Mutating a minibinder against a Post-SET domain-containing protein

The target is a Post-SET domain-containing protein from Actinomycetota.

Target sequence: MGTREERIGKNEALFREVNERIREITTYDEDAEFLCECGDATCTEAIHMTLGEYEGLRADPTHFAVIAGHELPDVEQVILQNDRFAVVEKGIGDATKVALETDPRS

Starting binder, the first incumbent: SEYRKELRRRLRRIFKNENLSKEDQEEMYEIVFLVLDGKIDEAKRRAKKFDKKVKKKPFIRALIAEVLAGPSPEERLERIKELLDVLESMLQ

The two are predicted to dock like this:
């Protein structure tokens, strides 16, 4: 484990925090454009998600949504993918620990 | 005032990142300054309208969320400043 995994986890948590603010103002019958949660500070890609998809994503604090191709296969595994986004699950390590410790829903 | 100038400067960085038009930049400034002036009902009314125009601009929508969802007038400004800290960290 190293500072790289910690930086990835910290960045992903920041992107997740912004998405939580967007969720707060999204009505139950609307979709929204959320930030790609890949942790790349230069990524400005948006992900179109239904409210149900976003809530499903937040049910597990080790899950993040990214644009296809933005996955980091050395620290996470793709567990779901559709034509708009991929869901990744953090593996074992410092990024997972950060994801759990910064869970906005706990 | 220097406080308003500083807040304007921080917001402008976010507006640039979101490629916000000059007209929309001024609207977001006005909304934040209404919060600063304690005119919360008007700030919320304008923020609700503005939210519909910026649905594809996540950083702006996050700012709007702080205007709409804050627990008290004073805490709304604090939350906006904290959110600016987060957004600025993402832009570095």
């Amino acid at each position: 484990m190293g500072t790289r995994e910690e930086r990835i986890g910290k960045n992903e948590a920041l992107f997740r925090e912004v998405n939580e603010r967007i969720r707060e103002i999204t009505t139950y019958d609307e979709d929204a454009e959320f930030l790609c949660e890949c942790g790349d500070a230069t990524c400005t890609e948006a992900i179109h998600m239904t409210l149900g998809e976003y809530e499903g994503l937040r049910a597990d604090p080790t899950h993040f949504a990214v644009i296809a191709g933005h996955e980091l296969p050395d620290v996470e595994q793709v567990i779901l993918q559709n034509d708009r986004f991929a869901v990744v699950e953090k593996g074992i390590g410092d990024a997972t620990k950060v994801a759990l410790e910064t869970d906005p829903r706990s | 005032s220097e406080y308003r100038k500083e807040l304007r400067r921080r917001l402008r960085r976010i507006f640039k990142n979101e490629n916000l038009s000059k007209e929309d930049q001024e609207e977001m400034y006005e909304i934040v300054f209404l919060v600063l002036d304690g005119k919360i009902d008007e700030a919320k009314r304008r923020a609700k309208k503005f939210d519909k125009k910026v649905k594809k601009k996540p950083f702006i929508r996050a700012l709007i969320a702080e205007v709409l969802a804050g627990p008290s007038p004073e805490e709304r400004l604090e939350r906006i400043k904290e959110l600016l800290d987060v957004l600025e960290s993402m832009l570095q």

Every structure and binding outcome here is a computed prediction, and nothing has been measured.

Binder Asn17 grazes target Thr44, Phe59 rests on target Leu35, and Met90 on target Leu14 and Phe15. What is your best estimate of whether N17H, F59L and M90V together strengthen, weaken or preserve binding?

Result: They strengthen it greatly, by this estimate, and the mutant becomes the incumbent. His17 packs against Thr44 and hydrogen-bonds to it, while Leu59 and Val90 keep their predecessors' hydrophobic partners. The new bond or a neater fit may help, but the credit cannot be divided.

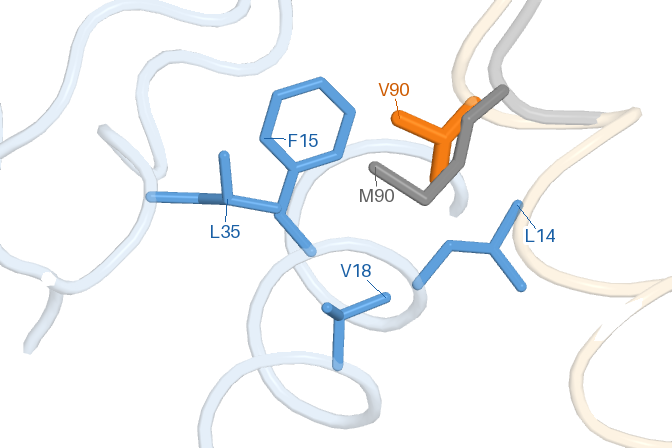
M90V near target Leu14, Phe15, Val18 and Leu35, with the old side chain gray, the new one orange and target residues blue. Dashes in these pictures mark polar contacts in a single prediction; the discussion ignores those that don't recur across predictions.

Binder Lys56 brushes target Glu33, Arg61 lies against target Ile25, and Leu83 just reaches target Arg21. I need a binder at least as good as the incumbent. Does K56R with R61L and L83V clear that bar?

Result: No, it is predicted to fall far short. No reliable binding arrangement emerges, so contacts cannot show which mutation is responsible.

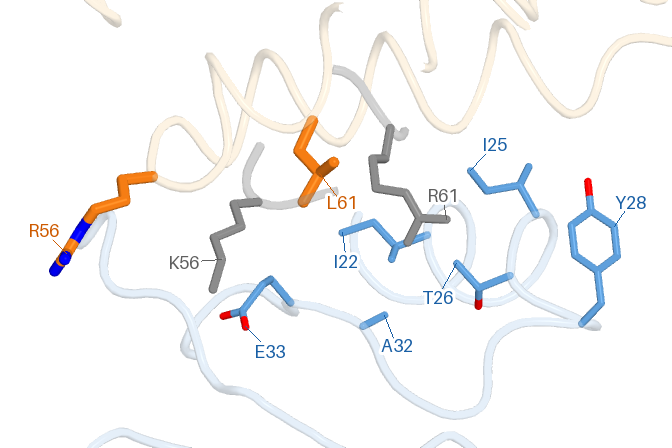
R61L and K56R near target Ile22, Ile25 and Glu33.

Binder Leu59 packs against target Leu35, and Leu91 skims target Ala41 and Thr44. Does the L59A, L91Q mutant outperform the incumbent?

Result: No, it underperforms in the prediction. Ala59 only grazes target Val18 and Leu35, and Gln91 grazes Ala41. Binder Pro58 picks up target Phe34 and Ala46, but His17 loses its hold on Thr44. Alanine may be too small to cover Leu35, though L91Q could also contribute.

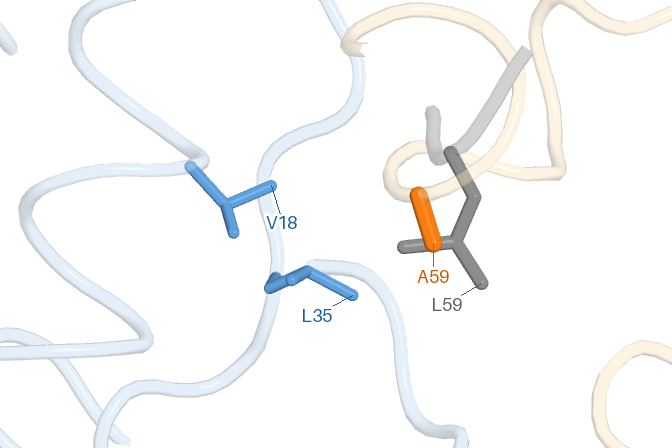
L59A beside target Val18 and Leu35.

Binder Leu87, in helix 5, sits against target Val18. Does L87W weaken or strengthen binding?

Result: It weakens predicted binding. Trp87 gives up Val18 and hardly reaches target Phe15, although binder Val90 gains target Ala41. The broad, rigid ring probably fits poorly where leucine sat.

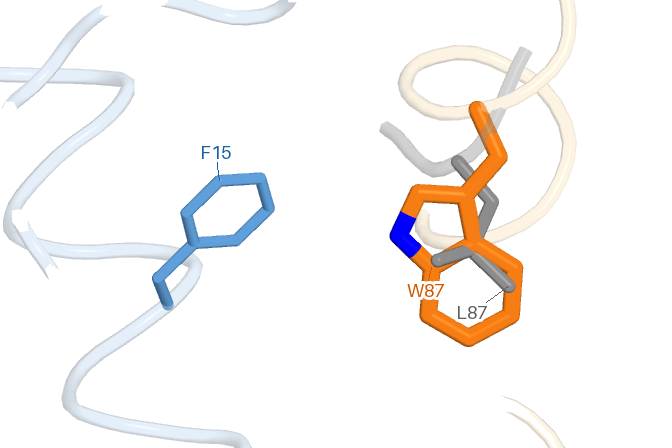
L87W near target Phe15, with the old binder laid onto the new pose.

Binder Arg79 lies near the like-charged target Arg21, and Leu87 rests on target Val18. Would you estimate that R79K with L87Q strengthens, weakens or preserves binding?

Result: The pair weakens it, by this estimate. Lys79 finds no lasting partner, and Gln87 keeps only slight contact with Val18. Polar glutamine is plausibly a poor neighbor for valine, but either mutation could carry the cost.

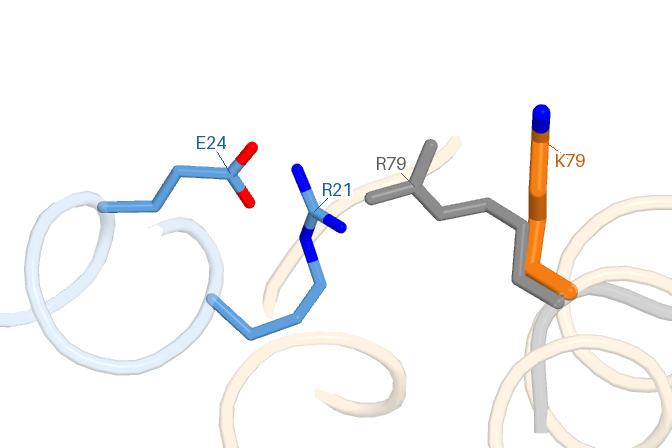
R79K near target Arg21 and Glu24.

Binder Lys55, in a loop, lightly touches target Glu33, while Val86 packs against target Leu14. Is the K55M, V86L mutant at least as good as the incumbent?

Result: No, it is expected to fall well below that bar, and its placement on the target is uncertain. Removing a positive charge near an acidic residue could hurt, as could crowding Leu14.

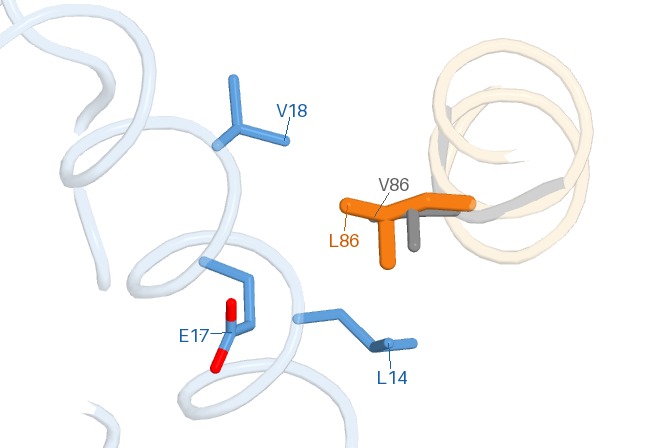
V86L near target Leu14, Glu17 and Val18.

In binder helix 4, Ala62 grazes target Val18, Arg21 and Ile22, and Ala65 sits against target Arg21 and Ile25. Does A62S with A65E outperform the incumbent?

Result: No, it is predicted to do far worse, with no dependable model of the complex. These alanines face the target helix, where a long, charged glutamate may lack room. The serine's share is unknown.

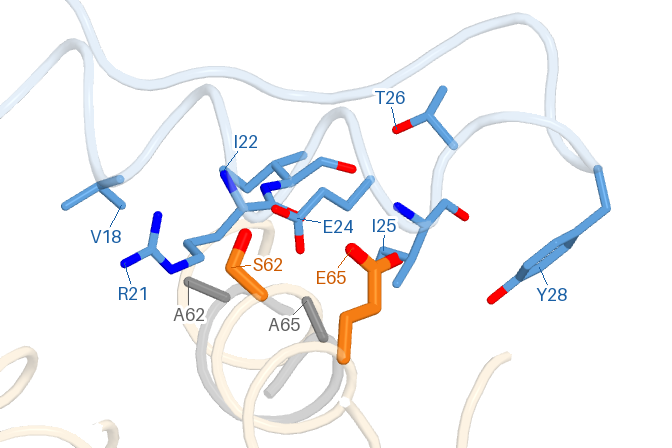
A65E and A62S near target Arg21, Ile22, Glu24 and Ile25, with the mutant laid onto the earlier design's pose.

Binder Ala62 makes only light contact with target Val18, Arg21 and Ile22. Does A62V alone weaken or strengthen binding?

Result: It sharply weakens predicted binding. Val62 does pack against Arg21 and Ile22, but binder Ala65 loses Arg21 and His17 loses its hydrogen bond to target Thr44. The branched side chain may wedge the helices apart, so a local gain costs contacts elsewhere.

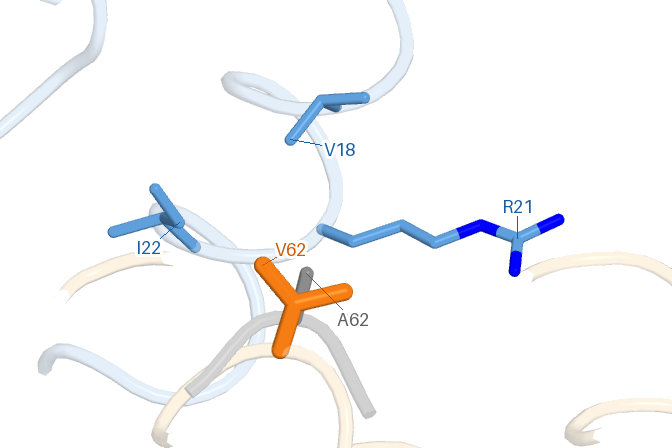
A62V beside target Val18, Arg21 and Ile22.

Binder Asp85 has no regular target partner, and Ser89 just brushes target Leu14. What is your estimate for D85N with S89I: stronger, weaker or unchanged binding?

Result: Stronger, by this estimate, and the mutant takes over as incumbent. Ile89 packs against Leu14, while Asn85 remains without a partner. Better hydrophobic cover is a plausible reason, though removing a negative charge may also help against this acidic target.

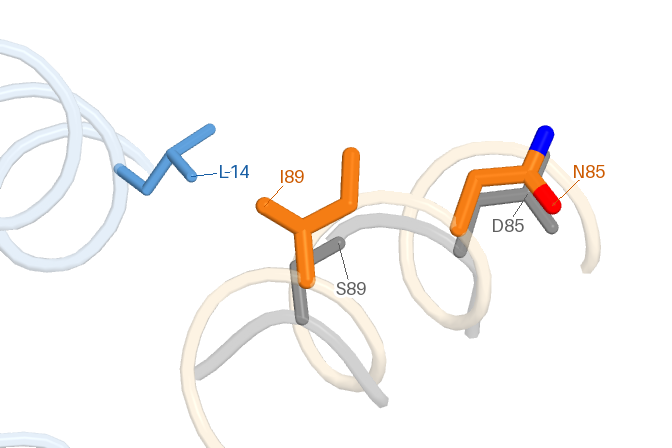
S89I and D85N near target Leu14.

Binder Asp51 skims target Ile25. In this incumbent, Arg79 forms a salt bridge with target Glu24 while lying near target Arg21. Does D51E with R79M at least match it?

Result: No, the prediction puts it far behind and cannot place it with confidence. Methionine removes any repulsion from Arg21 but cannot form the salt bridge, which may matter more. D51E could also be involved.

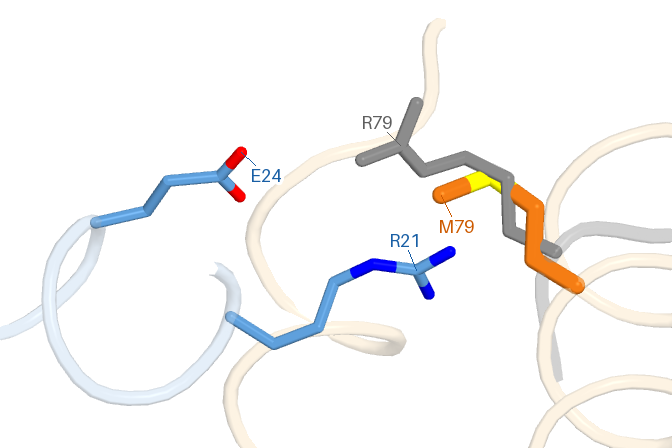
R79M near target Arg21 and Glu24.

Binder Glu66 packs against target Arg21 and forms a salt bridge with it. Does the E66D mutant outperform the incumbent?

Result: Yes, it outperforms in the prediction and becomes the incumbent. Asp66 keeps both interactions. Binder Ala62 and Leu83 now pack against Arg21 too, and Arg79 gains a backbone hydrogen bond with it, while Leu87 loses its packing on target Val18. The shorter acid seems to let the binder close more snugly around the arginine.

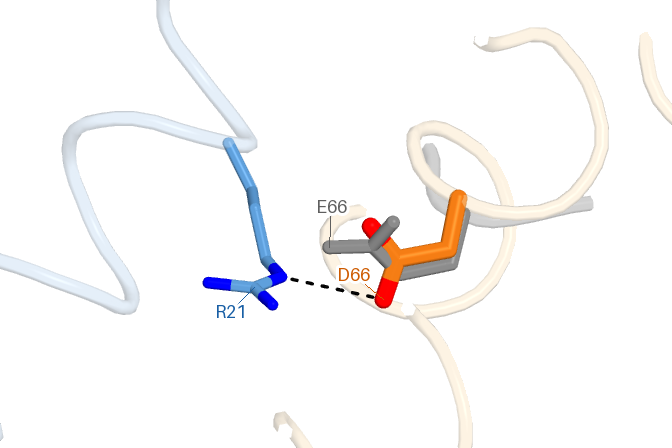
E66D beside target Arg21.

Binder Lys55 now forms a salt bridge with target Glu30, and Leu59 rests on target Leu35. Does K55M with L59Y weaken or strengthen binding?

Result: Predicted binding weakens greatly. Met55 loses the bridge and only grazes target Ile25. Tyr59 packs against target Val18 and Leu35, and binder Arg61 gains target Ile22 and a hydrogen bond to Thr26. The lost charge pair, or a hydroxyl among hydrophobic residues, may outweigh these gains.

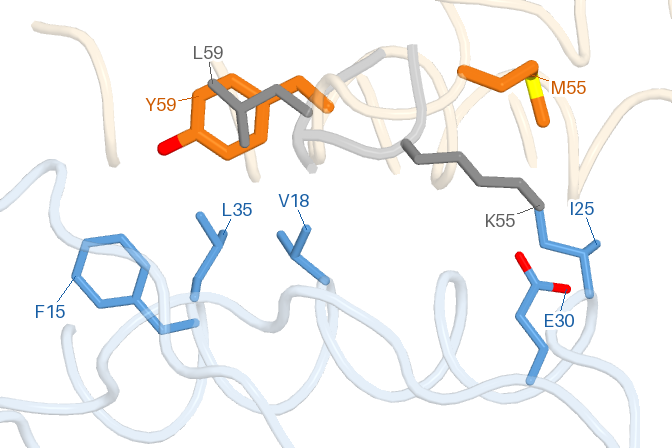
L59Y and K55M near target Val18, Ile25, Glu30 and Leu35.

Binder Arg61 lies against target Ile25, while Ala62 and Asp66 touch target Arg21, the latter through a salt bridge. Do you estimate that R61V, A62S and D66G strengthen, weaken or preserve binding?

Result: They weaken it severely, by this estimate, leaving the binder's position unresolved. Glycine removes the salt bridge and tends to loosen helices, but any of the three could be at fault.

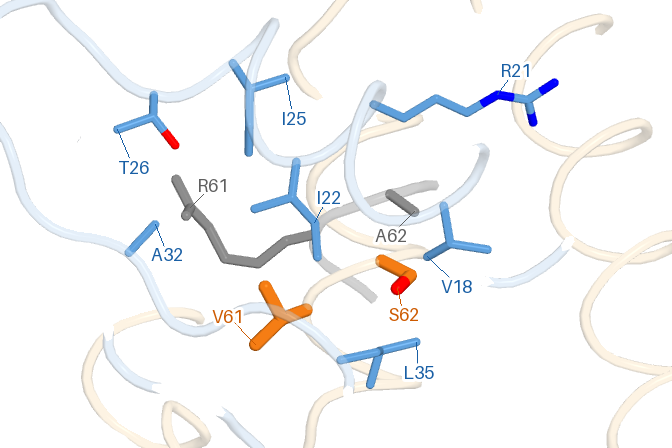
R61V and A62S near target Arg21, Ile22 and Ile25.

Binder Ala65 nestles against target Arg21 and Ile25. I need to match the incumbent or beat it. Does A65K do so?

Result: No, it is predicted to miss by a wide margin, and no convincing complex forms. Lysine would bring positive charge near Arg21, but the oppositely charged glutamate also appeared in a much poorer mutant, so size is the likelier shared problem.

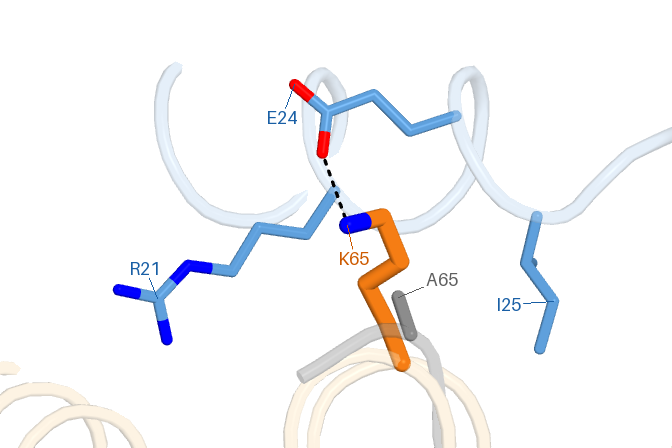
A65K near target Arg21, Glu24 and Ile25.

Binder Lys55 pairs with target Glu30, Arg61 packs against target Ile25, and Val86 against target Leu14. Does the K55D, R61S, V86L mutant outperform the incumbent?

Result: No, it underperforms heavily in the prediction. Asp55 loses the bridge and brushes target Glu33, Ser61 scarcely reaches target Ile22 and Ile25, and Leu86 keeps Leu14. An acid among acids and thinner packing are both plausible costs.

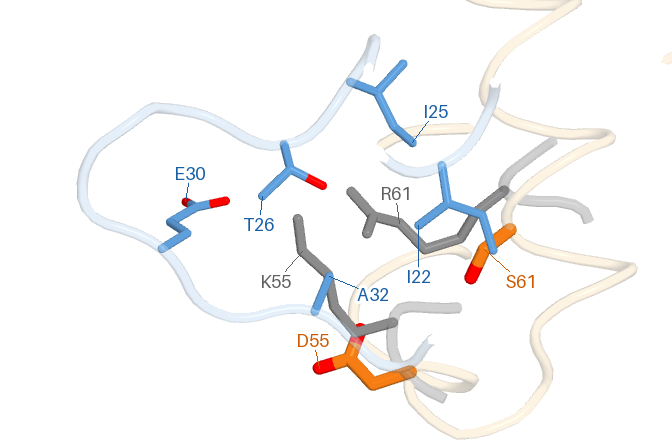
R61S and K55D near target Ile22, Ile25 and Glu30.

Binder Arg61 rests on target Ile25, and Ala62 on target Arg21. Does R61Y with A62S weaken or strengthen binding?

Result: Binding is expected to be much weaker, and the docking is too uncertain to interpret. Every mutant with either position changed has fared poorly, but these two mutations are never tested alone.

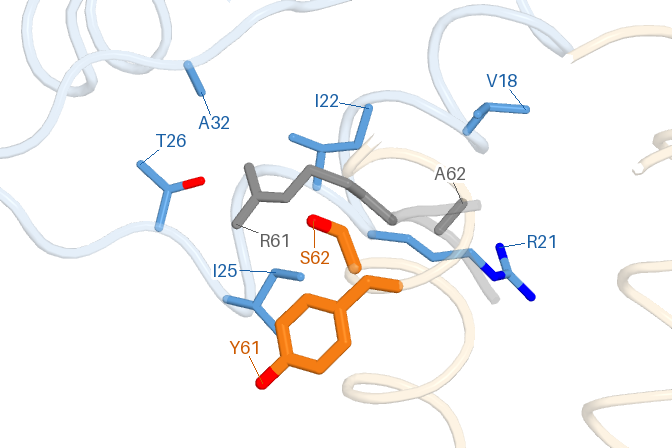
R61Y and A62S near target Arg21, Ile22 and Ile25, with the mutant overlaid on the earlier design's pose.

Binder Ala65 contacts target Arg21 and Ile25, and Ile89 contacts target Leu14. By your best estimate, does A65S with I89T strengthen, weaken or preserve binding?

Result: It roughly preserves it, by this estimate, and the incumbent stays. Ser65 keeps alanine's packing and adds hydrogen bonds to target Glu24 and the Arg21 backbone. Thr89 still meets Leu14, but binder Leu59 loses target Leu35. Serine seems small enough to fit, and gains and losses may cancel.

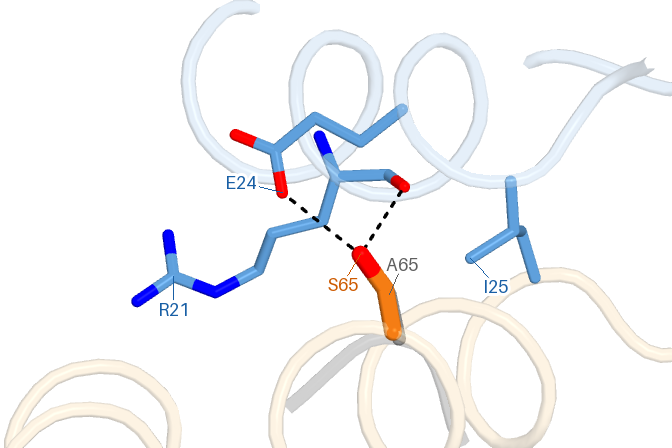
A65S beside target Arg21, Glu24 and Ile25.

Binder His17 packs against target Thr44, Ala62 against target Arg21, and Ala65 against Arg21 and target Ile25. Does combining H17T, A62D and A65F give a binder at least as good as the incumbent?

Result: No, it is predicted to be far poorer, without a trustworthy bound structure. Enlarging both alanines probably crowds the target helix, though H17T may add to the loss.

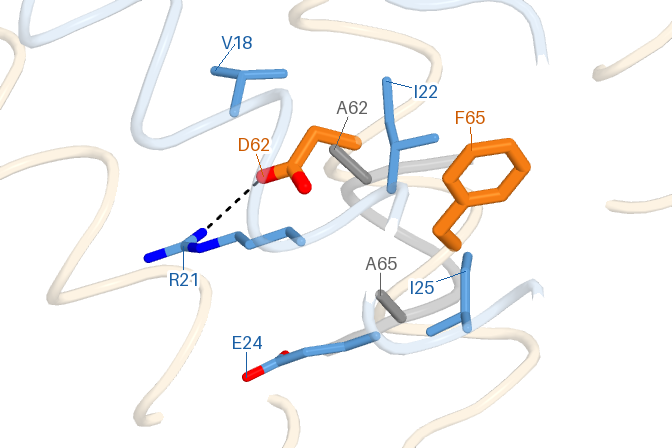
A62D and A65F near target Val18, Arg21, Ile22 and Ile25.

Binder Leu59 sits on target Leu35, and Arg61 on target Ile25. Does L59R with R61I outperform the incumbent?

Result: No, it trails far behind in the prediction and finds no clear position on the target. Arg59 would put a charge on a hydrophobic patch, although the loss of Arg61 may matter too.

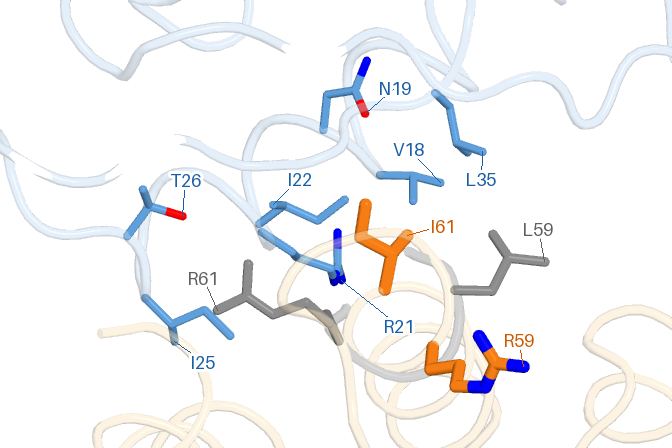
R61I and L59R near target Val18, Ile25 and Leu35, with the mutant placed on the earlier design's pose.

The best design overall carries N17H, F59L, E66D, D85N, S89I and M90V. It has a confidently modelled interface and is predicted to bind far better than the starting binder.

Final sequence: SEYRKELRRRLRRIFKHENLSKEDQEEMYEIVFLVLDGKIDEAKRRAKKFDKKVKKKPLIRALIADVLAGPSPEERLERIKELLNVLEIVLQ

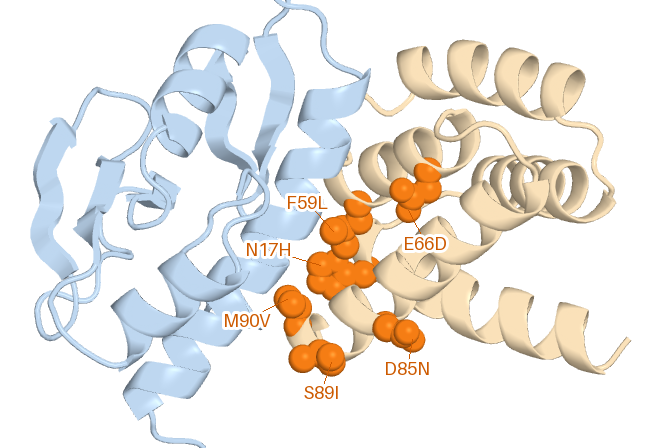
The final complex, with the target pale blue, the binder pale orange and side chains that differ from the start as orange spheres.

So what does this target want from a binder? The predictions favor a close fit around target Arg21, with a short acid at binder position 66, Leu83 alongside, and small residues at 62 and 65. Alanine suits both, and serine appears tolerable at 65. They also favor moderately sized hydrophobic side chains: binder Pro58 and Leu59 on target Leu35, and Val86, Ile89 and Val90 on target Leu14, with Val90 also on Phe15.

Around this core, the favored design has binder Lys55 paired with target Glu30, Arg79 with target Glu24, Arg61 against target Ile25 and His17 against target Thr44, although none of these is tested in isolation. The clearest things to avoid are valine at 62, lysine at 65 and tryptophan at 87. Combined mutations also argue, less directly, against other large residues at 65, a tiny or charged residue at 59, and giving up the salt bridges.